Designing an antibody Fv against an Oscillospiraceae Pathogenicity locus protein

This site poses a problem of mixed chemistry. Arginines, a lysine and aspartates lie among tryptophans, phenylalanines and other nonpolar groups, so a binder has to cover greasy surface while leaving nearby charges with water or a suitable partner. The target is the Pathogenicity locus protein from Oscillospiraceae, possibly a single domain of it.

Target sequence: MPALTKAQRAMMSKNKDDLKLTALPGIGPRIGKYLNDVGFYRVGDLKGENAEDLYARNNVIRGFEDDPCFLYVFRMAIYFAEHDVQDPELLQWWRWRRPDEGPQGEKHTEE

Starting antibody Fv: VH: QVQLVQSGAEVKKPGASVKVSCKASGYTSLDYNDHWVRQAPGQGLEWMGYIMEFDGDTKYNEKFKGKATMTSDTSASTAYMELSSLRSDDTAVYYCARSGVLEGQFDYWGQGTTVTVSS VL: DIVMTQSPSTLSASVGDRVTITCKASQSIDDFLAWYQQKPGKAPKLLISDADTLYSGVPSRFSGSGSGTEFTLTISSLQPDDFATYFCQQEDPYDWTFGQGTKLEIK

Predicted structure:
Amino acid sequence: MPALTKAQRAMMSKNKDDLKLTALPGIGPRIGKYLNDVGFYRVGDLKGENAEDLYARNNVIRGFEDDPCFLYVFRMAIYFAEHDVQDPELLQWWRWRRPDEGPQGEKHTEE
Amino acid sequence: QVQLVQSGAEVKKPGASVKVSCKASGYTSLDYNDHWVRQAPGQGLEWMGYIMEFDGDTKYNEKFKGKATMTSDTSASTAYMELSSLRSDDTAVYYCARSGVLEGQFDYWGQGTTVTVSS
Amino acid sequence: DIVMTQSPSTLSASVGDRVTITCKASQSIDDFLAWYQQKPGKAPKLLISDADTLYSGVPSRFSGSGSGTEFTLTISSLQPDDFATYFCQQEDPYDWTFGQGTKLEIK
């Protein structure tokens, strides 16, 4: 059988609340430490949190406005923590960018 | 596993340009930054810049602004770096490397492309 | 810019020795430091990230430690395969800088 992806292993965990943050796809050592700095150590710690607030708090700790991709990863991580069953496509953190949040100056357009 | 395969060695004259490619094998992913790292003969490693696969955004080491241009073709899983106005001190091995978008370590490295600039 | 300074520049040691390589940052980088091994004619290979996190597949004789401005890479029992040059790298997401390298020569 092919090796399980990081997302698949996280989704299959019997105790998701106790997962290390770095068990989530898109969360490596750097992002895990940033979440630790704002007070979160396990996936269950993220329940009820607001991603925009975490991003703002991270920016204060860093001393500058960090890459908006942190916000997208935080949204994905909170989604994972708050659901018993996850849609695998929603574990692709880049899907958590809103249409008006383009890093190349994309403009919000109503269609 | 990600494998990065770079284009072959280049010999150029001063004033010319060179474009090095770096193809990721196995799958398409927006989860990486494509970095370029220079190593002059007998010297250490020097970070040149990156391009994000996710959105094409770039960041350059100030030393290489105007010298290097980094692009990506995400549909072909290939990153490119072009060096312009080559000088003899641009002779080096050029590596592509990948990091997670918000991570600092370089998990995967290409085999390197030797660029030799001689008159 | 952050300057990364390695010491020593060259280290000679015998198989079985414990060796330590030091990396100093010109200002605090918390634990955001990686170590790489490079053999002649080959690309660097990641050994350690975030000062002390061993990369998958790297032998357990390699370890890292430190935080702030001073970091060490330790090889607990030197093997013939460990002859290489070692680089530290500051993992700042906006500026990546490498130490000048330490050449490890096996006696």

All structures and outcomes described here are computed predictions, and none comes from an experiment. Binder residues are marked HC for the heavy chain or LC for the light chain, and unmarked residues belong to the target. Numbering runs sequentially along each chain and follows no antibody convention. Each mutant is made from, and compared with, the best design so far, called the reference.

1. HC F54→D, in CDR-H2, makes the modelled interaction much weaker. In the reference, the phenylalanine ring rests against target C69, Y72, W93, W94 and R97, whereas the mutant cannot be placed reliably on the target. Aspartate might seem a partner for R97, but most of this patch is aromatic. A short, charged side chain probably covers it poorly and is costly to strip of water. The starting design remains the reference.

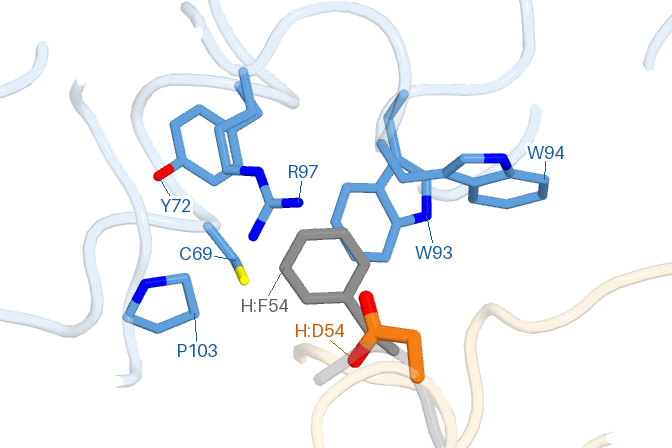
HC F54→D is overlaid on the reference pose, with the old side chain in gray, the new one in orange, and target C69, Y72, W93, W94, R97 and P103 in blue. Dashes in these pictures mark polar contacts in a single prediction; the discussion ignores those that don't recur across predictions.

2. LC D92→H, in CDR-L3, performs about the same in silico and is not kept. Both side chains only graze target R30, which may be why removing the negative charge matters little. Elsewhere, LC E91 gains a salt bridge to R30, while LC F32 loses contact with K33 and LC Y94 loses its hydrogen bond to D66.

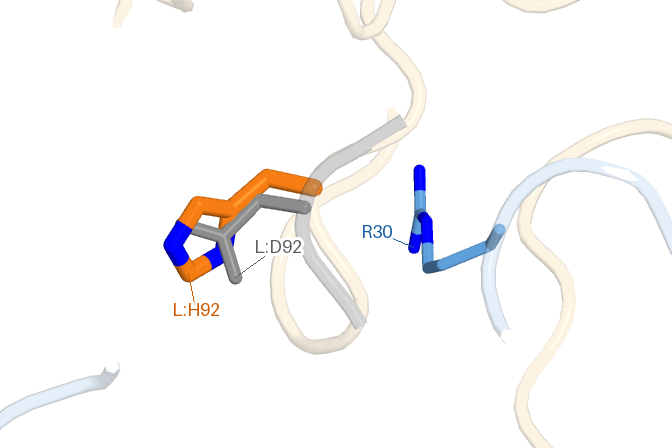
LC D92→H is shown beside target R30.

3. LC E91→I, also in CDR-L3, is neither favored nor disfavored by the calculation. This position hydrogen-bonds to target R30 through its backbone, which isoleucine can do as well as glutamate. Around target K33, LC D31 and LC D52 gain salt bridges and LC D50 gains a backbone hydrogen bond, while the LC F32 contact disappears. These extra polar contacts bring no clear advantage, and the reference stands.

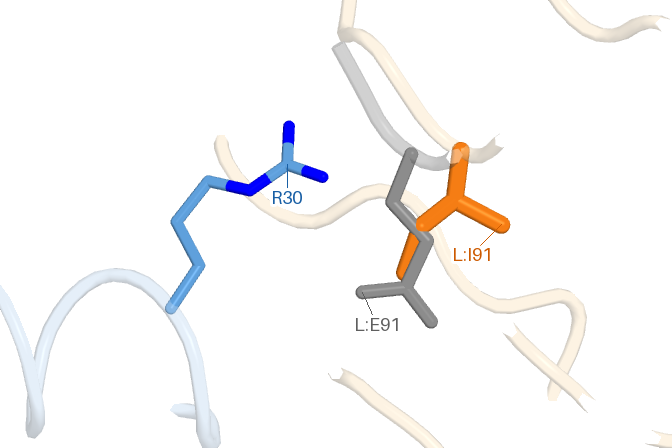
LC E91→I is shown with target R30.

4. HC E103→Q, in CDR-H3, is less likely to bind, by the model, and is dropped. The glutamate hydrogen-bonds to the backbone of target G28, R30 and I31, where a loop runs into a helix. The mutant has no dependable pose. Backbone NH groups at the start of a helix often welcome a carboxylate, so glutamine, similar in shape but neutral, is plausibly an incomplete substitute.

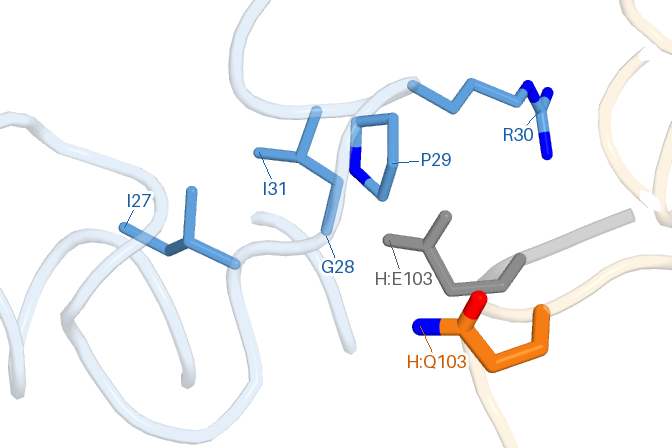
HC E103→Q is shown with the target stretch from I27 to I31.

5. HC D57→E, in CDR-H2, leaves the modelled interaction essentially unchanged. Neither acid holds a lasting contact with the target, so the added reach appears to find nothing. A salt bridge forms between LC D31 and target K33, and the hydrogen bond from LC Y94 to D66 is lost. The change is not carried forward.

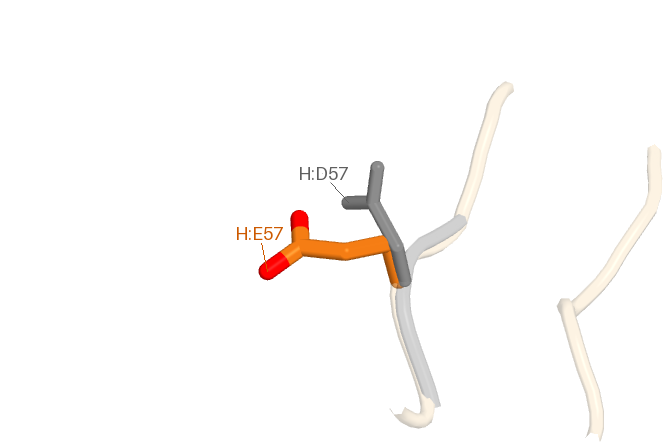
HC D57→E is shown with the old binder laid onto the new pose and no target residue near enough to draw.

6. HC L102→V, in CDR-H3, underperforms badly in silico and is discarded. Leucine nestles among target I31, D67, C69 and F70, a largely nonpolar pocket, but with valine the model finds no convincing arrangement. Valine is hydrophobic too, yet it is shorter and branches next to the backbone. It probably cannot reach far enough to fill the space.

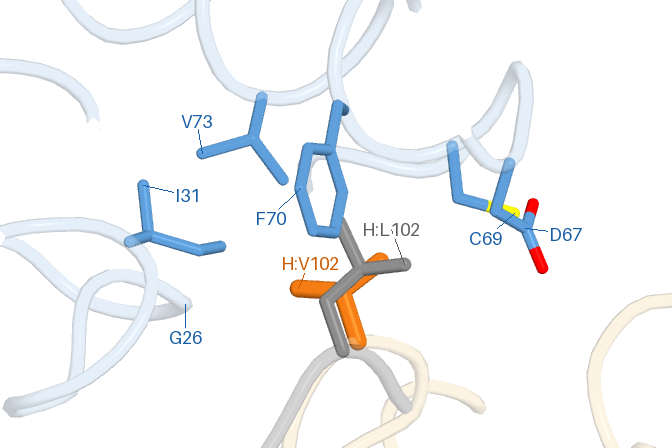
HC L102→V is shown among target G26, I31, D67, C69, F70 and V73.

7. With LC P93→E, in CDR-L3, the mutant is about as likely to bind as the reference, by the model. Proline leans on target R30. Glutamate makes no persistent contact, despite a charge that could complement the arginine, and the LC Y94 hydrogen bond to D66 also goes. The proline contact seems dispensable, but nothing is gained and the reference stays.

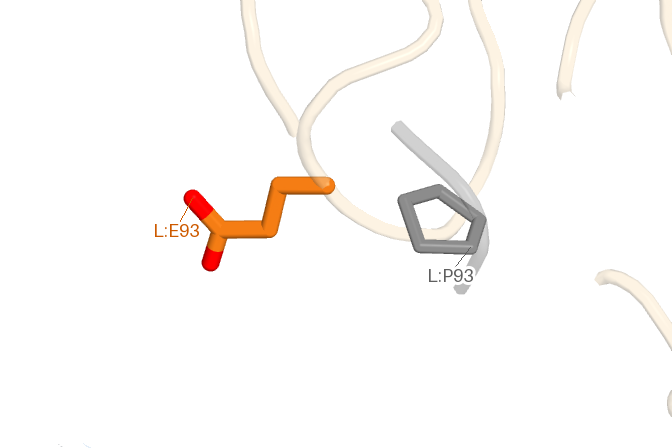
LC P93→E is shown with the old binder superposed on the new pose and no target residue within drawing range.

8. The calculation strongly disfavors HC E103→T. Where glutamate bonds to the backbone of target G28, R30 and I31, threonine yields no trustworthy complex. Its hydroxyl can form hydrogen bonds, but it lacks both the reach and the charge of glutamate, which may explain a larger penalty than glutamine incurs. Glutamate is retained.

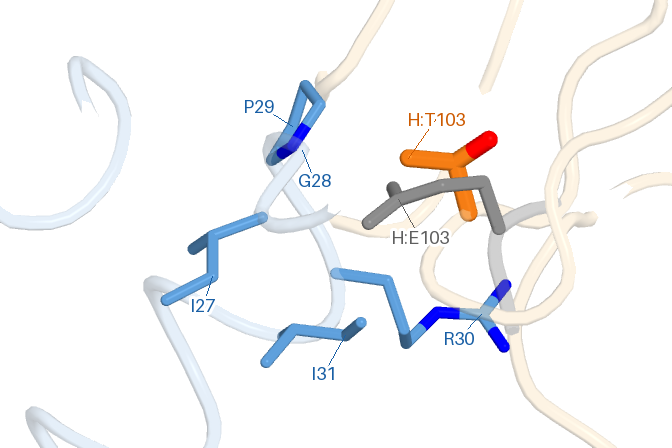
HC E103→T is overlaid on the reference pose beside target I27, G28, P29, R30 and I31.

9. HC L102→F and LC P93→R together make the modelled interaction weaker, and the pair is set aside. In the reference, the leucine sits against target I31, D67, C69 and F70, and the proline against R30. The mutant's placement is too uncertain to read new contacts. A bulkier ring or a positive charge near R30 could be hard to accommodate, but this mutant cannot separate the two effects.

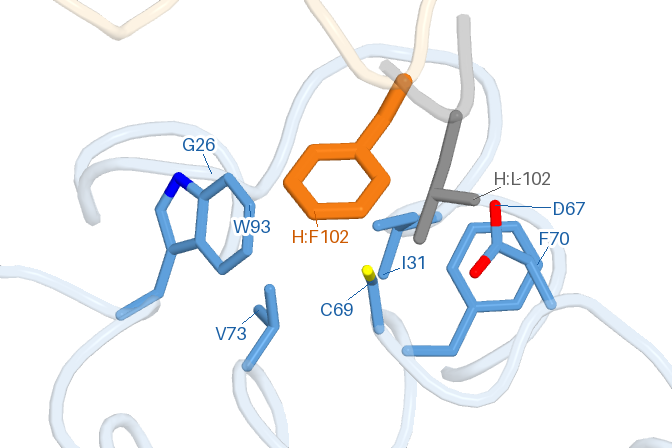
HC L102→F is shown with target residues including I31, C69, F70, V73 and W93.

10. HC L102→E is far less likely to bind, by the model, and is not kept. No settled pose replaces the leucine's fit against target I31, C69 and F70. Glutamate would bring a charge into these nonpolar surroundings and close to the like charge of D67, and either could account for the penalty.

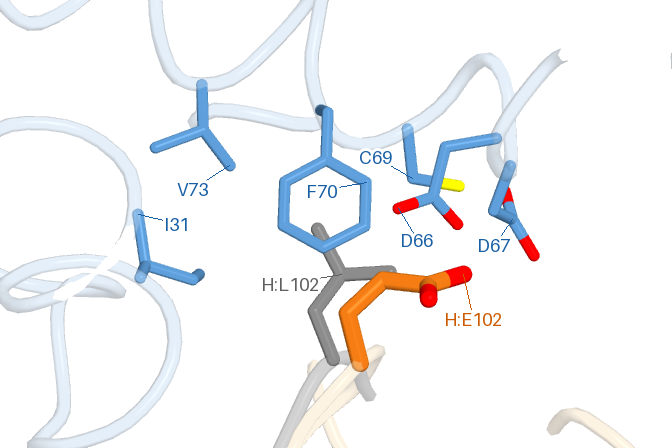
HC L102→E is overlaid on the reference pose among target I31, D66, D67, C69, F70 and V73.

11. With HC E103→M, the modelled interaction gets much weaker, so the reference is unchanged. The mutant has no reliable binding geometry. Methionine is long and flexible, but its sulfur is a poor stand-in for a carboxylate bonding to the backbone of target G28, R30 and I31. Length alone appears insufficient here.

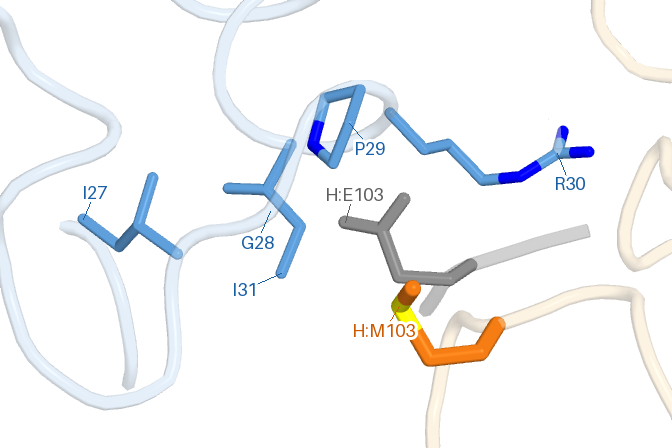
HC E103→M is shown next to target residues I27 through I31.

12. HC L102→M roughly matches the reference in silico and does not replace it. Methionine keeps the contacts with target I31, D67 and F70, gives up C69, and adds a hydrogen bond from its backbone to R30. The LC Y94 bond to D66 is lost. Set beside valine and glutamate, this suggests that the pocket accepts different shapes if the side chain is nonpolar and long enough.

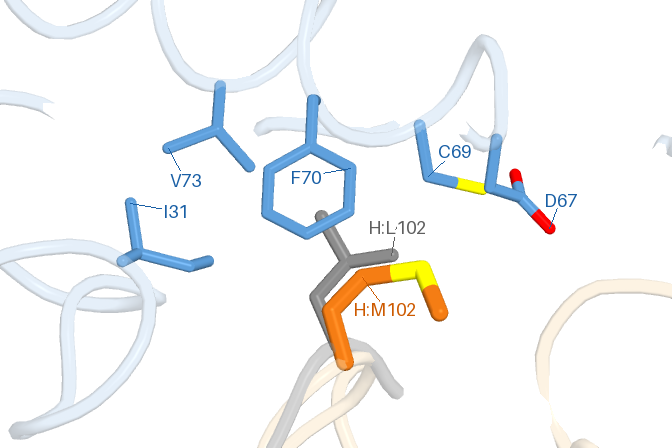
HC L102→M is shown among target I31, D67, C69, F70 and V73.

13. HC E103→I is heavily disfavored by the calculation and is dropped. Isoleucine's side chain cannot reproduce the glutamate's hydrogen bonds to the target backbone, and the model cannot position the mutant with confidence. Every replacement tried here removes the charge and loses ground, with glutamine, the closest polar mimic, losing least. That pattern points to a need for a carboxylate at this distance.

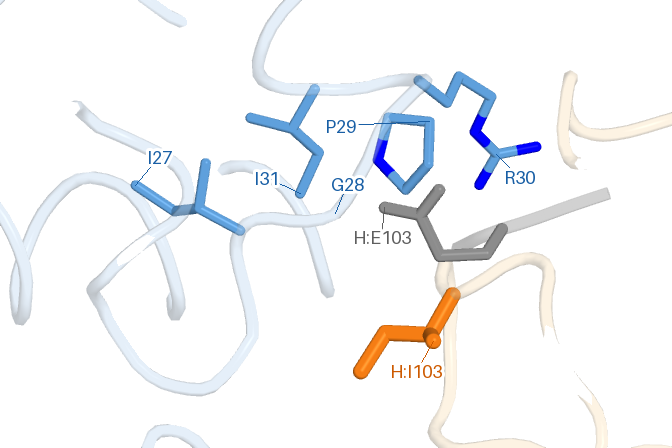
HC E103→I is shown with target I27, G28, P29, R30 and I31.

14. HC L102→F with HC G104→R, both in CDR-H3, outperforms the reference in silico. The ring keeps leucine's contacts with target I31, C69 and F70, leaves D67 and reaches V73 and W93, while its backbone hydrogen-bonds to R30. The arginine lies against R30, which glycine only brushed, although this brings like charges together. LC P93 loses its contact with R30, and LC Y94 its bond to D66. Fuller occupation of the pocket is a plausible explanation, but the same phenylalanine is present in the disfavored mutant 9, and neither change is tested alone. Both are carried forward as the new reference.

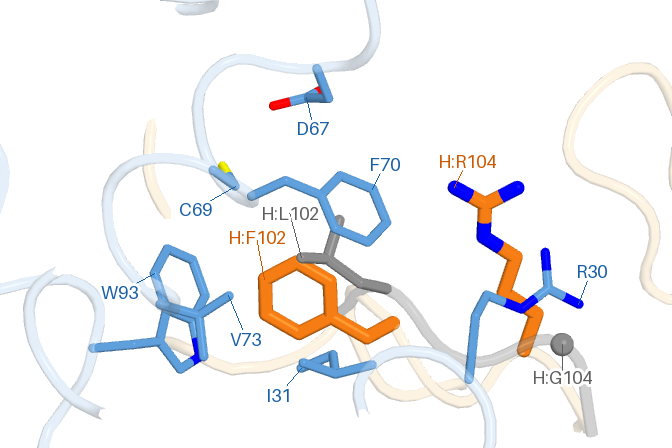
HC L102→F and HC G104→R are shown with target R30, I31, D67, C69, F70, V73 and W93.

15. LC D31→E, in CDR-L1, makes the modelled interaction much stronger. The aspartate has no stable target contact in the reference, whereas glutamate, longer by a methylene, settles against K33. The LC Y94 hydrogen bond to D66 also returns. Better reach toward the positive lysine may help, but the contacts do not fully explain so large a gain, since LC D31 forms a salt bridge to K33 in mutants 3 and 5 without net benefit. This mutant becomes the reference.

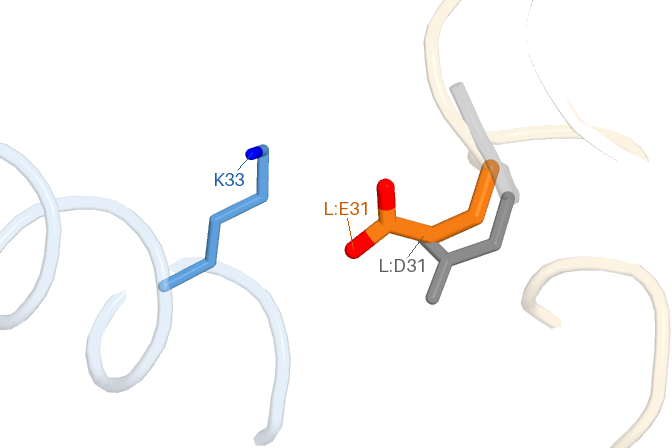
LC D31→E is shown beside target K33.

16. LC P93→R, in CDR-L3, is favored by the calculation and is kept. In this reference the proline has no consistent target contact, while arginine lies against F64, an aromatic partner that can suit its long chain and flat, charged tip. Elsewhere, salt bridges form from HC D55 to R97 and from LC E31 to K33, HC D57 meets P103, and LC Y94 loses its bond to D66. The benefit may therefore be spread across the interface. Both changes from mutant 9 are now present, this time alongside HC R104 and LC E31, which suggests that their value depends on the surrounding sequence.

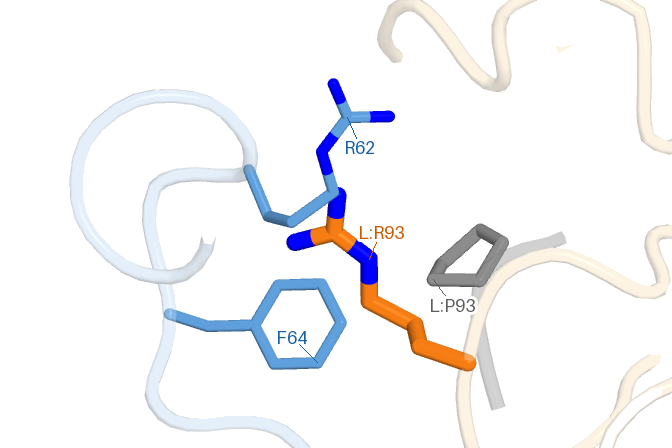
LC P93→R is shown with target R62 and F64.

The best design overall is mutant 16, carrying HC L102→F, HC G104→R, LC D31→E and LC P93→R. By the model, it is far more likely to bind than the starting design, and its interface is predicted with confidence.

Final sequence: VH: QVQLVQSGAEVKKPGASVKVSCKASGYTSLDYNDHWVRQAPGQGLEWMGYIMEFDGDTKYNEKFKGKATMTSDTSASTAYMELSSLRSDDTAVYYCARSGVFERQFDYWGQGTTVTVSS VL: DIVMTQSPSTLSASVGDRVTITCKASQSIDEFLAWYQQKPGKAPKLLISDADTLYSGVPSRFSGSGSGTEFTLTISSLQPDDFATYFCQQEDRYDWTFGQGTKLEIK

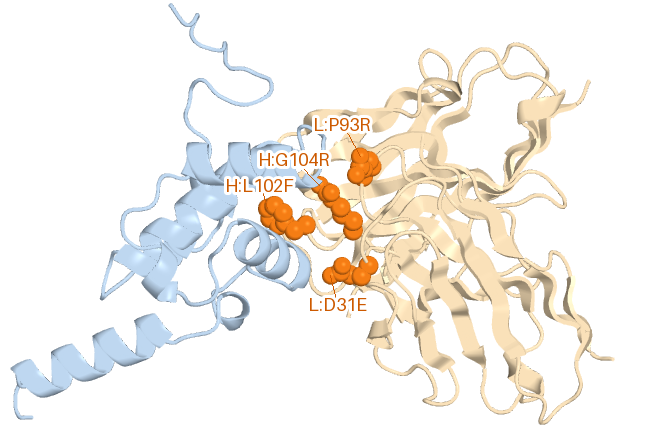
The whole final complex is shown with the target in pale blue, the binder in pale orange, and the side chains that differ from the start as orange spheres.

For this target, the predictions favor nonpolar coverage beside a well-placed acid. HC position 54 suits an aromatic ring against target C69, W93, W94 and R97, with HC D31 and HC V101 also meeting W93. HC position 102 suits a sizeable hydrophobic side chain near I31 and F70: leucine and methionine are comparable, and phenylalanine is favored in company with HC R104, which contacts R30 and F70 and forms a salt bridge to D66 in the final model. HC position 103 prefers glutamate, hydrogen-bonded to the target backbone at R30. On the light chain, the calculation favors LC E31 reaching K33 and, with the other changes in place, LC R93 against F64.

The predictions argue against an acid at HC 54 or HC 102, a short branched side chain at HC 102, and neutral replacements at HC 103. They are largely indifferent to the changes tried at HC 57, LC 91 and LC 92, and they tolerate losing the LC Y94 hydrogen bond. They favor keeping the nonpolar contacts and the backbone-binding glutamate intact, then adding reach toward target K33 and F64.